# Side-chain swaps in an antibody Fv against SsaA

An arginine on a strand of the staphylococcal secretory antigen SsaA lies at the heart of the site studied here, where both chains of an antibody Fv meet it. All structures and binding outcomes below come from computation on predicted complexes, not from measurement.

Target sequence: MKFKKLLSRLLLATGIMFAGTFTYQNIEHTHVSHAASYNYYNRGQCTWWAYQRRAQLGKPVSNRWGNAKNWYYNAQRSGYRTGHIPRRYAVMQSTAGYYGHVAVVERVYNNGSILVSEYNYNVPLGYGTRYLSRSAARSYNYIY

Starting Fv: VH: QVQLVQSGAEVKKPGASVKVSCKASGYTFTFYWIHWVRQAPGQGLEWMGEIFPLVGITNYNEKFKSRVTMTRDTSTSTVYMELSSLRSEDTAVYYCAREGNGQGFDLWGQGTTVTVSS VL: DIQMTQSPSSLSASVGDRVTITCRASQGIDDDLAWYQQKPGKAPKLLIYSASKLQTGVPSRFSGSGSGTDFTFTISSLQPEDIATYYCQQLIYIPLTFGQGTKLEIK

The predicted pose of the binder on its target:
Amino acid sequence: MKFKKLLSRLLLATGIMFAGTFTYQNIEHTHVSHAASYNYYNRGQCTWWAYQRRAQLGKPVSNRWGNAKNWYYNAQRSGYRTGHIPRRYAVMQSTAGYYGHVAVVERVYNNGSILVSEYNYNVPLGYGTRYLSRSAARSYNYIY
Amino acid sequence: QVQLVQSGAEVKKPGASVKVSCKASGYTFTFYWIHWVRQAPGQGLEWMGEIFPLVGITNYNEKFKSRVTMTRDTSTSTVYMELSSLRSEDTAVYYCAREGNGQGFDLWGQGTTVTVSS
Amino acid sequence: DIQMTQSPSSLSASVGDRVTITCRASQGIDDDLAWYQQKPGKAPKLLIYSASKLQTGVPSRFSGSGSGTDFTFTISSLQPEDIATYYCQQLIYIPLTFGQGTKLEIK
């Protein structure tokens, strides 16, 4: 499977993305400037929530990063600070599973545990939260 | 018209409880953490705790944890702070505040004066 | 808990003066620091967030700098309406904590 084909398929498999499937596969660089403020990720998907939450927090991410699995790489290419230490309101990104997953860090506690908000993890196509231990949190990628 | 509007002043006796309301309007209520901060007469600001209205998750300052309860009603876009076992030291102005840009409280209620006296 | 220590506790200055207030955290807080202005009888108002970013609608004479443990708030040219108490706040670790405040008066 080619990386480009894998990169685009998160949007199809993680949540029936009607707008994402035709806009994300090969036009990302030419389509972006006019639609930068619009959430092209499908509602109910983890990518939709992370985009929406970051925009609300005044910490926007791209509406064209495709599959969650590739958000860390695409954030680095876009000049974002990235790392492996959780910070408040960072995108927590996992490459686990075929398409990966993203969540938003809502809180970091003194013991290093975190609270995240997310879509489509424990609640199919819906909102949820998780508490993660310090060690679990440190196993993920973060986009600041 | 983005605002937080708090309930009116309260006078209480020691040992009683007070419940202060904070109604949000003009923004998406459920997506912003709401904080409670108090200020005793002539004193500085003291963080009491917070609530995430979407799910009702709370974090309390340990100083108040045994006496404070924060709740919300998403149908009315309102948060509540209840402080029990009141003492004269609890006399203060109580503020609700929204955490907006992720690193600051960008919207504050007008404050609610709570007076605890015998 | 992170203690936030402001200096000075009070300050008198003339209109047009440059005013500087410092805030020290008892441990590293990166740039997760805000500055507030509070006038008597009013709620606090956010001026600076993320240590150095100006809140929308706040005059450019206000600025902030620093990271880690040492932070500075500056009014480049003091105006009469800047009479207030100023607070710093860390927002990285629960419990969130404020500095004790700096009362600014006009000579």
């Amino acid at each position: 499977m080619k990386f480009k084909k894998l990169l685009s398929r998160l949007l199809l498999a993680t949540g029936i993305m009607f707008a994402g499937t035709f806009t994300y596969q090969n036009i990302e660089h030419t389509h972006v400037s006019h639609a930068a403020s619009y959430n092209y990720y499908n509602r109910g998907q983890c990518t939709w929530w992370a985009y929406q939450r970051r925009a609300q927090l005044g910490k926007p991410v791209s509406n064209r990063w495709g599959n969650a699995k590739n958000w860390y790489y695409n954030a680095q290419r876009s000049g974002y600070r990235t790392g492996h230490i959780p910070r408040r309101y960072a995108v927590m990104q996992s490459t686990a599973g075929y398409y990966g997953h993203v969540a938003v860090v809502e809180r970091v506690y003194n013991n290093g545990s975190i609270l995240v908000s997310e879509y489509n993890y424990n609640v199919p196509l819906g909102y949820g939260t998780r508490y993660l231990s310090r060690s679990a949190a440190r196993s993920y990628n973060y986009i600041y | 018209q983005v605002q937080l509007v708090q309930s009116g002043a309260e006078v209480k006796k020691p040992g009683a409880s007070v419940k202060v309301s904070c109604k949000a309007s003009g923004y998406t209520f459920t997506f912003y953490w709401i904080h409670w901060v108090r200020q005793a007469p002539g004193q500085g600001l003291e963080w009491m705790g917070e609530i995430f209205p979407l799910v009702g998750i709370t974090n309390y300052n340990e100083k108040f944890k045994s006496r404070v309860t924060m709740t919300r009603d998403t149908s009315t876009s309102t948060v509540y702070m209840e402080l029990s076992s009141l003492r004269s030291e609890d006399t203060a102005v109580y503020y609700c505040a929204r955490e907006g840009n992720g690193q600051g409280f960008d919207l504050w209620g007008q404050g609610t004066t709570v007076t605890v006296s015998s | 808990d992170i203690q936030m220590t402001q200096s000075p506790s009070s300050l008198s200055a003339s209109v047009g003066d440059r005013v500087t207030i410092t805030c020290r955290a008892s441990q590293g807080i990166d740039d997760d620091l805000a500055w507030y202005q509070q006038k008597p009888g009013k709620a606090p108002k956010l001026l600076i967030y993320s240590a150095s970013k100006l809140q929308t609608g706040v005059p450019s004479r206000f600025s902030g700098s620093g990271s880690g443990t040492d932070f500075t708030f500056t009014i480049s040219s003091l105006q009469p309406e800047d009479i207030a108490t100023y607070y710093c706040q860390q927002l990285i670790y629960i419990p969130l904590t404020f500095g004790q405040g700096t009362k600014l008066e006009i000579k």

Residues are numbered sequentially along each chain. Antibody residues are labelled heavy-chain or light-chain, and unlabelled residues belong to the target.

In the starting model, that arginine, R107, lies against heavy-chain W33 and light-chain I94 and forms salt bridges with heavy-chain E50 and E99. The loop arginines R87 and R88 also meet acidic side chains. Heavy-chain CDR-H1 reaches helical W49, R53 and Q56, while CDR-H2 covers L115, Y127, T129 and Y131. Each mutant is compared with the current lead, initially this design.

## Light-chain D32→L

Light-chain D32→L is predicted to destabilize the complex severely, and the mutant cannot be placed reliably on the target. The CDR-L1 aspartate only grazes R87 and R88, but its charge may complement these arginines in a way leucine cannot.

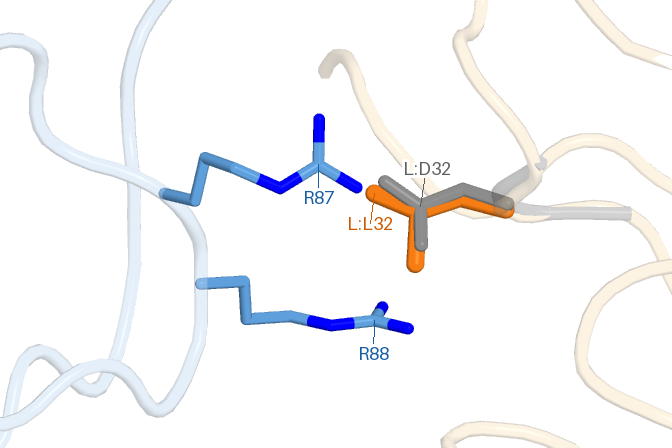
Light-chain D32→L beside R87 and R88, overlaid on the lead's pose, with the old side chain gray, the new one orange and target residues blue. Throughout, dashed lines are the polar contacts of just the one model drawn; the description keeps to bonds found in a majority of the models.

## Heavy-chain F31→L and light-chain I94→L

With heavy-chain F31→L and light-chain I94→L, predicted affinity falls sharply and the binding geometry becomes uncertain. In the lead, the phenylalanine rests on W49 and Q56, with a backbone hydrogen bond to R53. The isoleucine lies against R107, its backbone bonded to N110. Both swaps preserve hydrophobicity, and the old contacts do not reveal which is responsible.

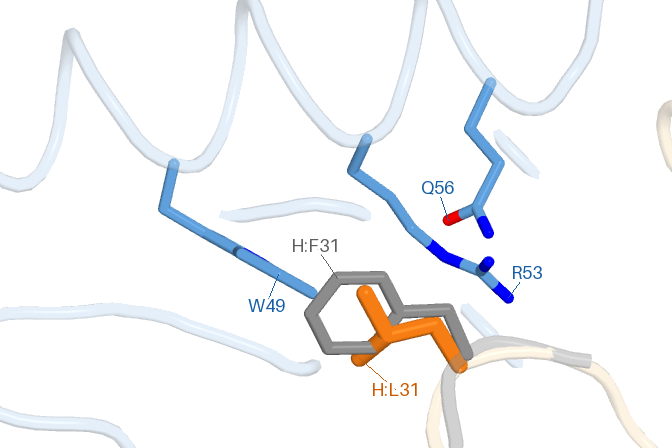
Heavy-chain F31→L with W49, R53 and Q56, overlaid on the lead's pose.

## Heavy-chain W33→F and V55→T, light-chain D32→S

Combining heavy-chain W33→F and V55→T with light-chain D32→S is expected to give a much weaker binder, with no dependable model of the complex. The tryptophan covers E106, R107 and L115 and hydrogen-bonds to E106, which a phenylalanine ring cannot do. Threonine adds polarity beside Y127, and serine removes a charge near the loop arginines. Any of these could contribute.

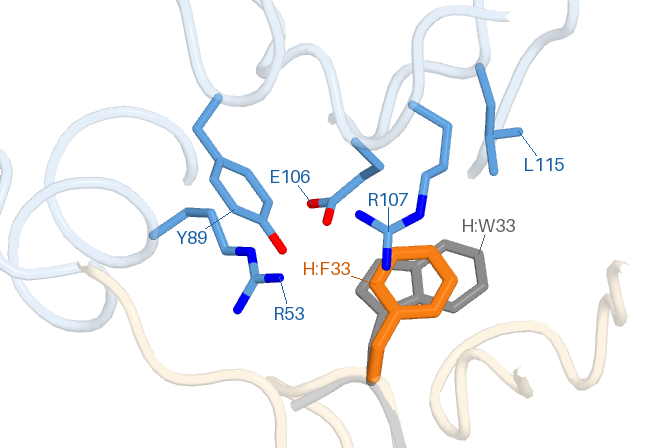
Heavy-chain W33→F with R53, Y89, E106, R107 and L115, overlaid on the lead's pose.

## Heavy-chain E99→D and light-chain D32→T

The mutant carrying heavy-chain E99→D and light-chain D32→T is predicted to bind far more weakly, and its placement is unresolved. The CDR-H3 glutamate bridges R88 and R107 and hydrogen-bonds to Y89. Aspartate keeps the charge but may lack the reach, although the lost light-chain acid could equally explain the result.

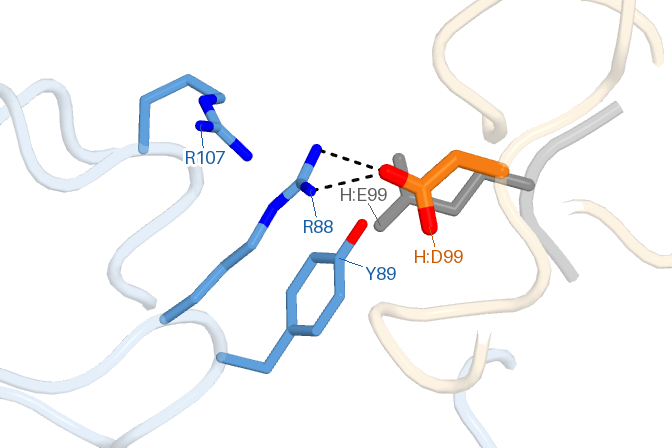
Heavy-chain E99→D with R88, Y89 and R107.

## Heavy-chain W33→Q, light-chain D31→Y and L91→W

Predicted affinity drops steeply with heavy-chain W33→Q and light-chain D31→Y and L91→W, and no trustworthy pose emerges. Glutamine lacks the broad ring that covers R107 and L115, and tyrosine cannot keep the aspartate's salt bridge to R87. The new tryptophan adds bulk where the light-chain backbone bonds to R88. These effects cannot be separated.

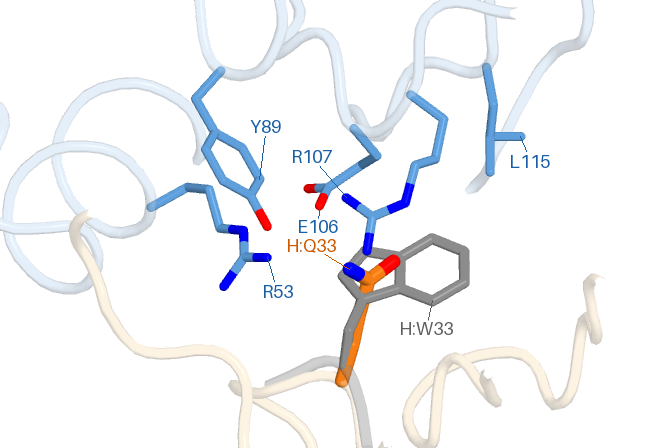
Heavy-chain W33→Q with R53, Y89, E106, R107 and L115, overlaid on the lead's pose.

## Light-chain Y93→V

Light-chain Y93→V is predicted to stabilize the complex greatly. The tyrosine only brushes V108 and N110, whereas valine nestles against V108, Y109 and N110. Neighbouring light-chain I94 gains backbone-to-backbone hydrogen bonds with V108 and N110, and heavy-chain F52 now meets R53. A compact, β-branched residue probably lets CDR-L3 settle along the target strand. This mutant becomes the current lead.

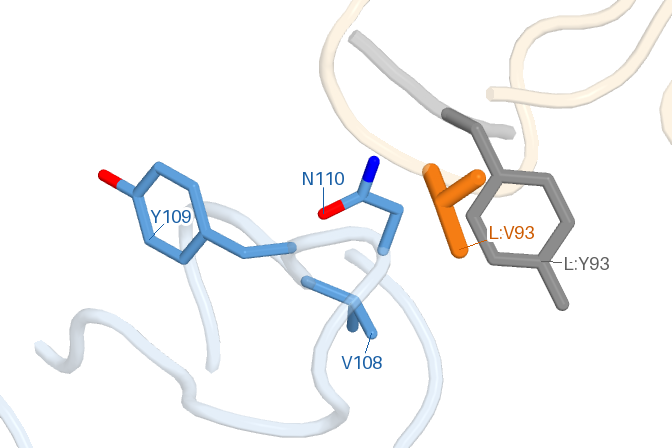
Light-chain Y93→V with V108, Y109 and N110.

## Heavy-chain V55→I and light-chain V93→I

Together, heavy-chain V55→I and light-chain V93→I are expected to make a much weaker binder. The heavy-chain isoleucine adds T129 to the existing Y127 contact, but the light-chain one keeps only N110, leaving V108 and Y109. The backbone pairing of light-chain I94 with N110 disappears, as does the contact of heavy-chain F52 with R53. This suggests little spare room beside the strand, though neither swap is tested alone.

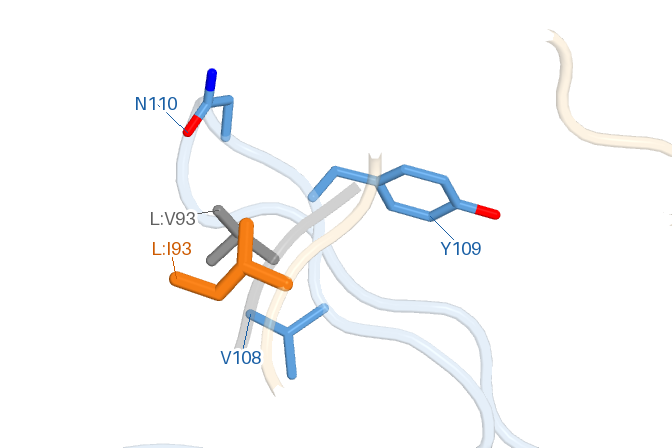
Light-chain V93→I with V108, Y109 and N110.

## Light-chain V93→A and P95→L

Light-chain V93→A with P95→L is predicted to destabilize the complex markedly. Alanine gives up the valine's contacts and merely skims R88. The proline lightly touches N110, while leucine finds no lasting partner. Light-chain I94 loses its backbone pairing with V108 and N110, and the lead's salt bridge between light-chain D32 and R88 breaks. Alanine may be too small, or the loop may need proline's rigidity.

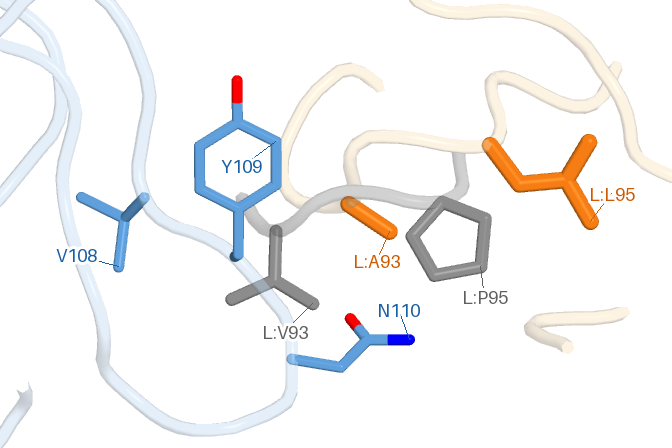
Light-chain V93→A and P95→L with V108, Y109 and N110.

## Heavy-chain L54→V

Predicted affinity falls with heavy-chain L54→V. Both side chains contact Y127, but their surroundings differ. Heavy-chain F31 trades Q56 for Y127 and heavy-chain V55 gains T129, while heavy-chain F52 leaves R53 and light-chain V93 leaves Y109. Leucine's extra reach may hold CDR-H2 at a spacing that suits the wider interface.

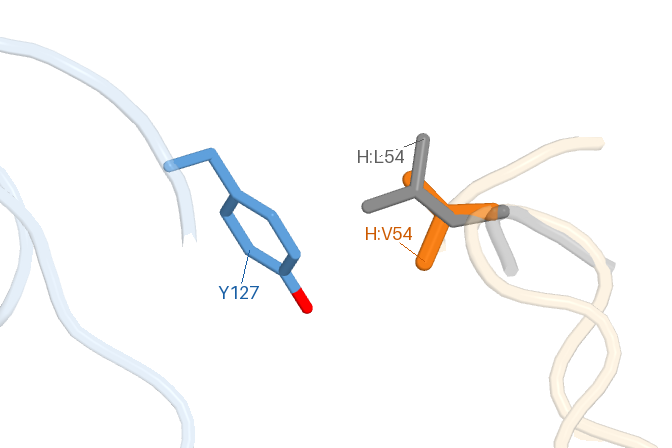
Heavy-chain L54→V beside Y127, with the old binder overlaid on the new pose.

## Heavy-chain F31→S and N101→G

Heavy-chain F31→S with N101→G is predicted to bind more tightly. Serine retains the backbone hydrogen bond to R53 and the contact with Q56, so neither needs an aromatic ring. The CDR-H3 asparagine rests on L57, whereas glycine only skirts L57, K59 and Y89. The contacts do not explain the gain, though smaller residues may ease the fit against the helix. Both swaps enter the current lead.

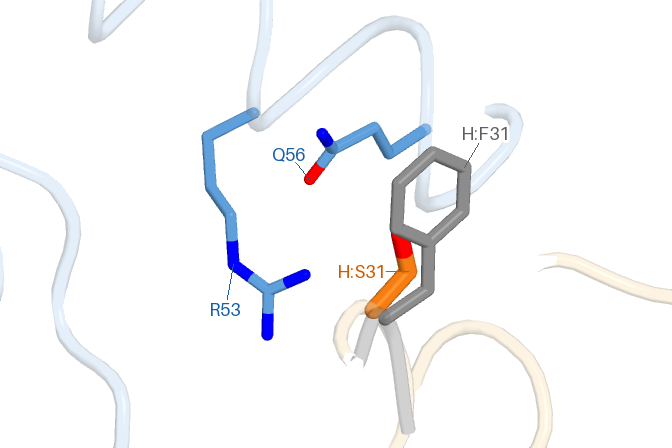
Heavy-chain F31→S with R53 and Q56.

## Heavy-chain I57→F

Heavy-chain I57→F is expected to yield a weaker binder. Isoleucine sits on L115 and T129; phenylalanine keeps L115 but exchanges T129 for Y131, and heavy-chain F52 loses E106. The branched aliphatic side chain appears to fit this strand surface better than a larger, flat ring.

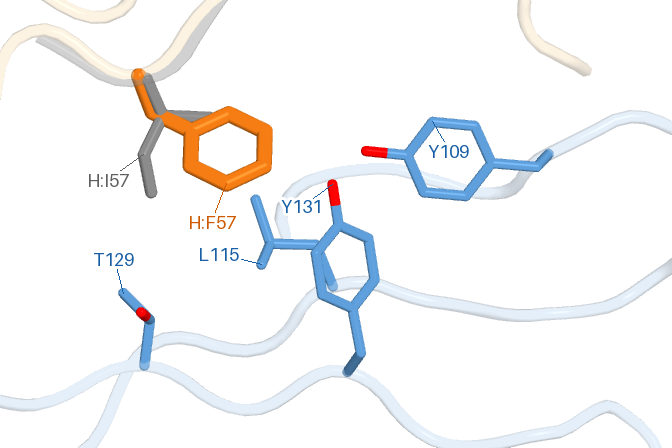
Heavy-chain I57→F with Y109, L115, T129 and Y131.

## Heavy-chain F52→D and V55→S, light-chain I94→V

Predicted affinity rises with heavy-chain F52→D and V55→S plus light-chain I94→V. Aspartate gives up the ring's contacts with R53 and E106 and only grazes Y127, while serine keeps the contact with Y127. The light-chain valine preserves the packing on R107 and Y109 and the backbone pairing with V108 and N110. Heavy-chain L54 newly reaches W49, perhaps because CDR-H2 is less bulky. No swap can be credited individually, and all three pass into the current lead.

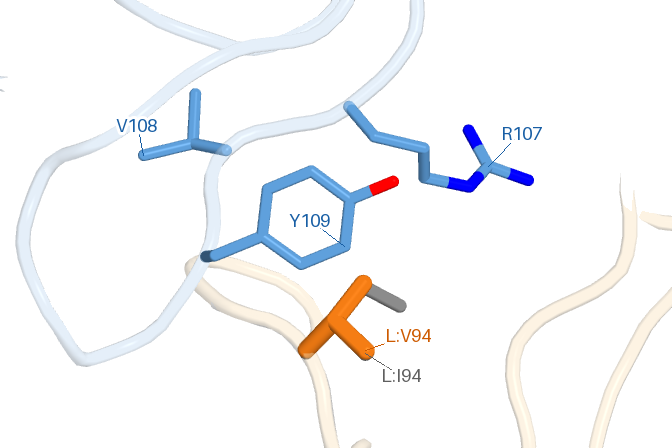
Light-chain I94→V with R107, V108 and Y109.

## Heavy-chain Y32→S and light-chain L91→D

Heavy-chain Y32→S paired with light-chain L91→D is predicted to bind more weakly. The tyrosine hydrogen-bonds to the Q56 backbone, while serine makes no stable contact. The leucine lies against R88 and bonds to it through its backbone, but aspartate only brushes R107. Heavy-chain E50 gains a salt bridge to R88, yet it and heavy-chain W33 stop packing on R107, and heavy-chain E99 loses its bond to Y89. The extra acid may disturb an already balanced charge network.

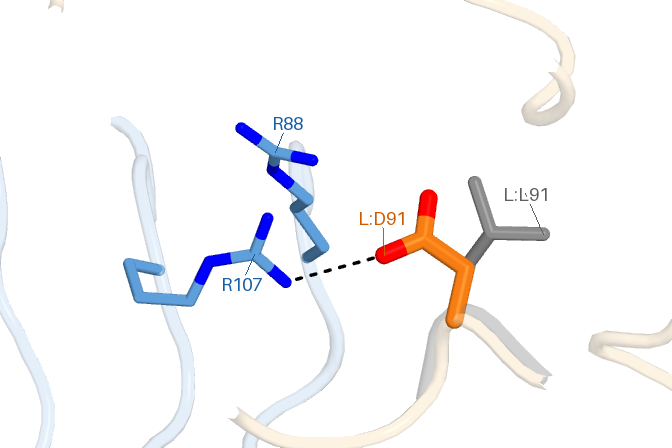
Light-chain L91→D with R88 and R107.

## Heavy-chain I57→D and G101→R

Heavy-chain I57→D and G101→R are jointly predicted to destabilize the complex. Aspartate still touches L115 and replaces packing on T129 with a hydrogen bond, while arginine rests on L57, which glycine hardly reaches. Heavy-chain Q103 gains R88 and Y89, but heavy-chain S31 and Y32 lose Q56, and heavy-chain S55 loses Y127. Burying a charge beside L115 or crowding the helix could outweigh the new contacts.

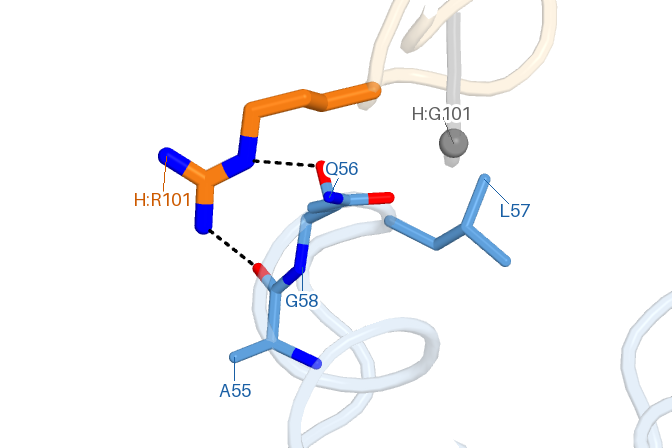
Heavy-chain G101→R with A55, Q56, L57 and G58.

## Light-chain D32→R and L91→W

Light-chain D32→R with L91→W is expected to produce a far weaker binder. The aspartate's salt bridge and the leucine's contacts with R88 vanish, and neither replacement engages the target steadily. The Fv shifts, separating heavy-chain S31 and Y32 from Q56 and breaking the hydrogen bond of heavy-chain W33 to E106. Charge repulsion and excess bulk near R88 are both plausible causes.

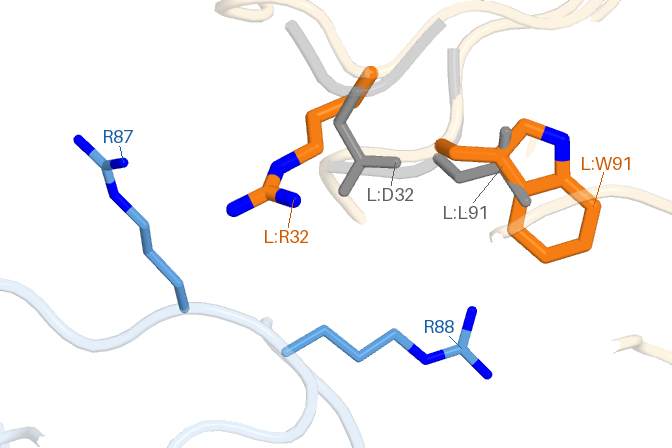
Light-chain D32→R and L91→W with R87 and R88.

## Light-chain D30→W, I92→Q and V94→L

Predicted affinity declines with light-chain D30→W, I92→Q and V94→L. Tryptophan replaces a salt bridge to R87 with packing on I85 and R87. Glutamine abandons the isoleucine's contact with R87 and only skims V108, while leucine keeps the valine's contacts. Light-chain D31 picks up R87, and heavy-chain Q103 meets R88 and Y89. However, heavy-chain L54 loses W49, heavy-chain S55 loses Y127, and light-chain Q27 no longer bonds to N110. The changes around R87 are the likelier cause, but are not isolated.

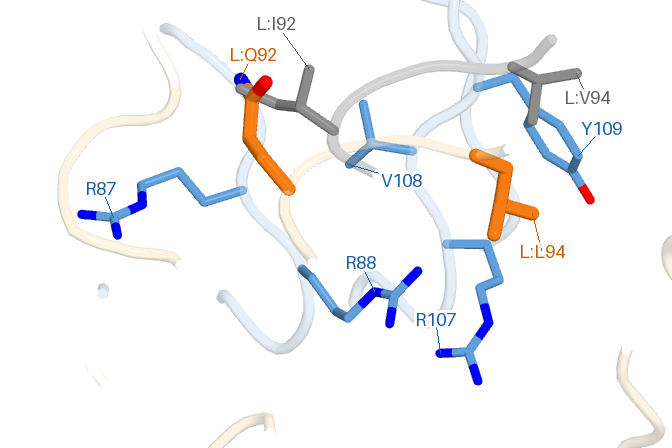
Light-chain V94→L and I92→Q with R87, R88, R107, V108 and Y109.

## Heavy-chain S55→V and E99→Y

Heavy-chain S55→V with E99→Y is predicted to bind much more weakly, and the complex cannot be modelled with confidence. Valine already contacts Y127 in earlier leads, so suspicion falls on the tyrosine, which is bulkier than glutamate and cannot form its salt bridges with R88 and R107.

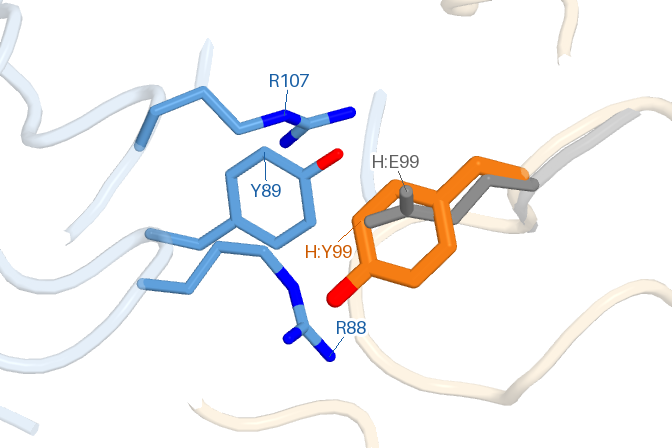
Heavy-chain E99→Y with R88, Y89 and R107, overlaid on the lead's pose.

## The resulting design and what the site favors

The best design carries heavy-chain F31→S, F52→D, V55→S and N101→G with light-chain Y93→V and I94→V. Its interface is modelled with confidence, and it is predicted to bind far more tightly than the starting Fv.

Final Fv: VH: QVQLVQSGAEVKKPGASVKVSCKASGYTFTSYWIHWVRQAPGQGLEWMGEIDPLSGITNYNEKFKSRVTMTRDTSTSTVYMELSSLRSEDTAVYYCAREGGGQGFDLWGQGTTVTVSS VL: DIQMTQSPSSLSASVGDRVTITCRASQGIDDDLAWYQQKPGKAPKLLIYSASKLQTGVPSRFSGSGSGTDFTFTISSLQPEDIATYYCQQLIVVPLTFGQGTKLEIK

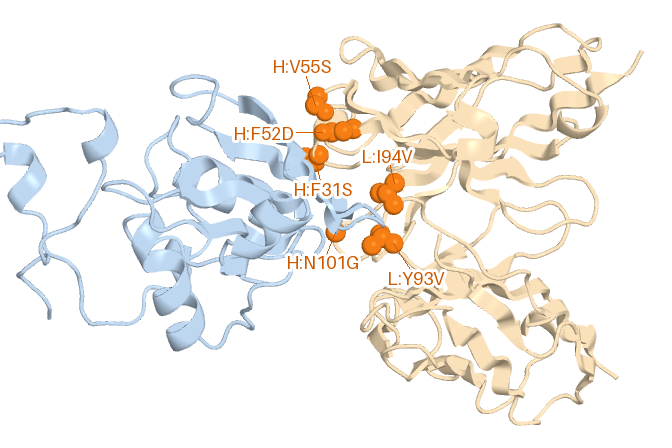
The final complex, with the target pale blue, the binder pale orange and side chains that differ from the start as orange spheres.

The predictions favor acids facing the target's arginines: heavy-chain E50 at R107, heavy-chain E99 between R88 and R107, light-chain D30 at R87 and light-chain D32 at R88. They also favor a compact CDR-L3 along V108 to N110. Light-chain V93 gives the clearest individual gain, and light-chain V94 supplies the backbone pairing beside it.

Around this core, the favored design keeps hydrogen-bonding aromatics at heavy-chain W33 and Y32, facing E106 and Q56. Aliphatic side chains suit heavy-chain L54 against W49 and Y127, heavy-chain I57 against L115 and T129, and light-chain L91 and I92 against the loop arginines. Smaller residues are accepted at heavy-chain positions 31, 52, 55 and 101, although that evidence comes from combined swaps.

The predictions argue against removing the light-chain D32 charge, shortening heavy-chain L54, or placing a large ring at heavy-chain position 57 or light-chain position 93. Less certainly, they disfavor replacing heavy-chain W33 or E99, or adding bulk or charge at light-chain position 91.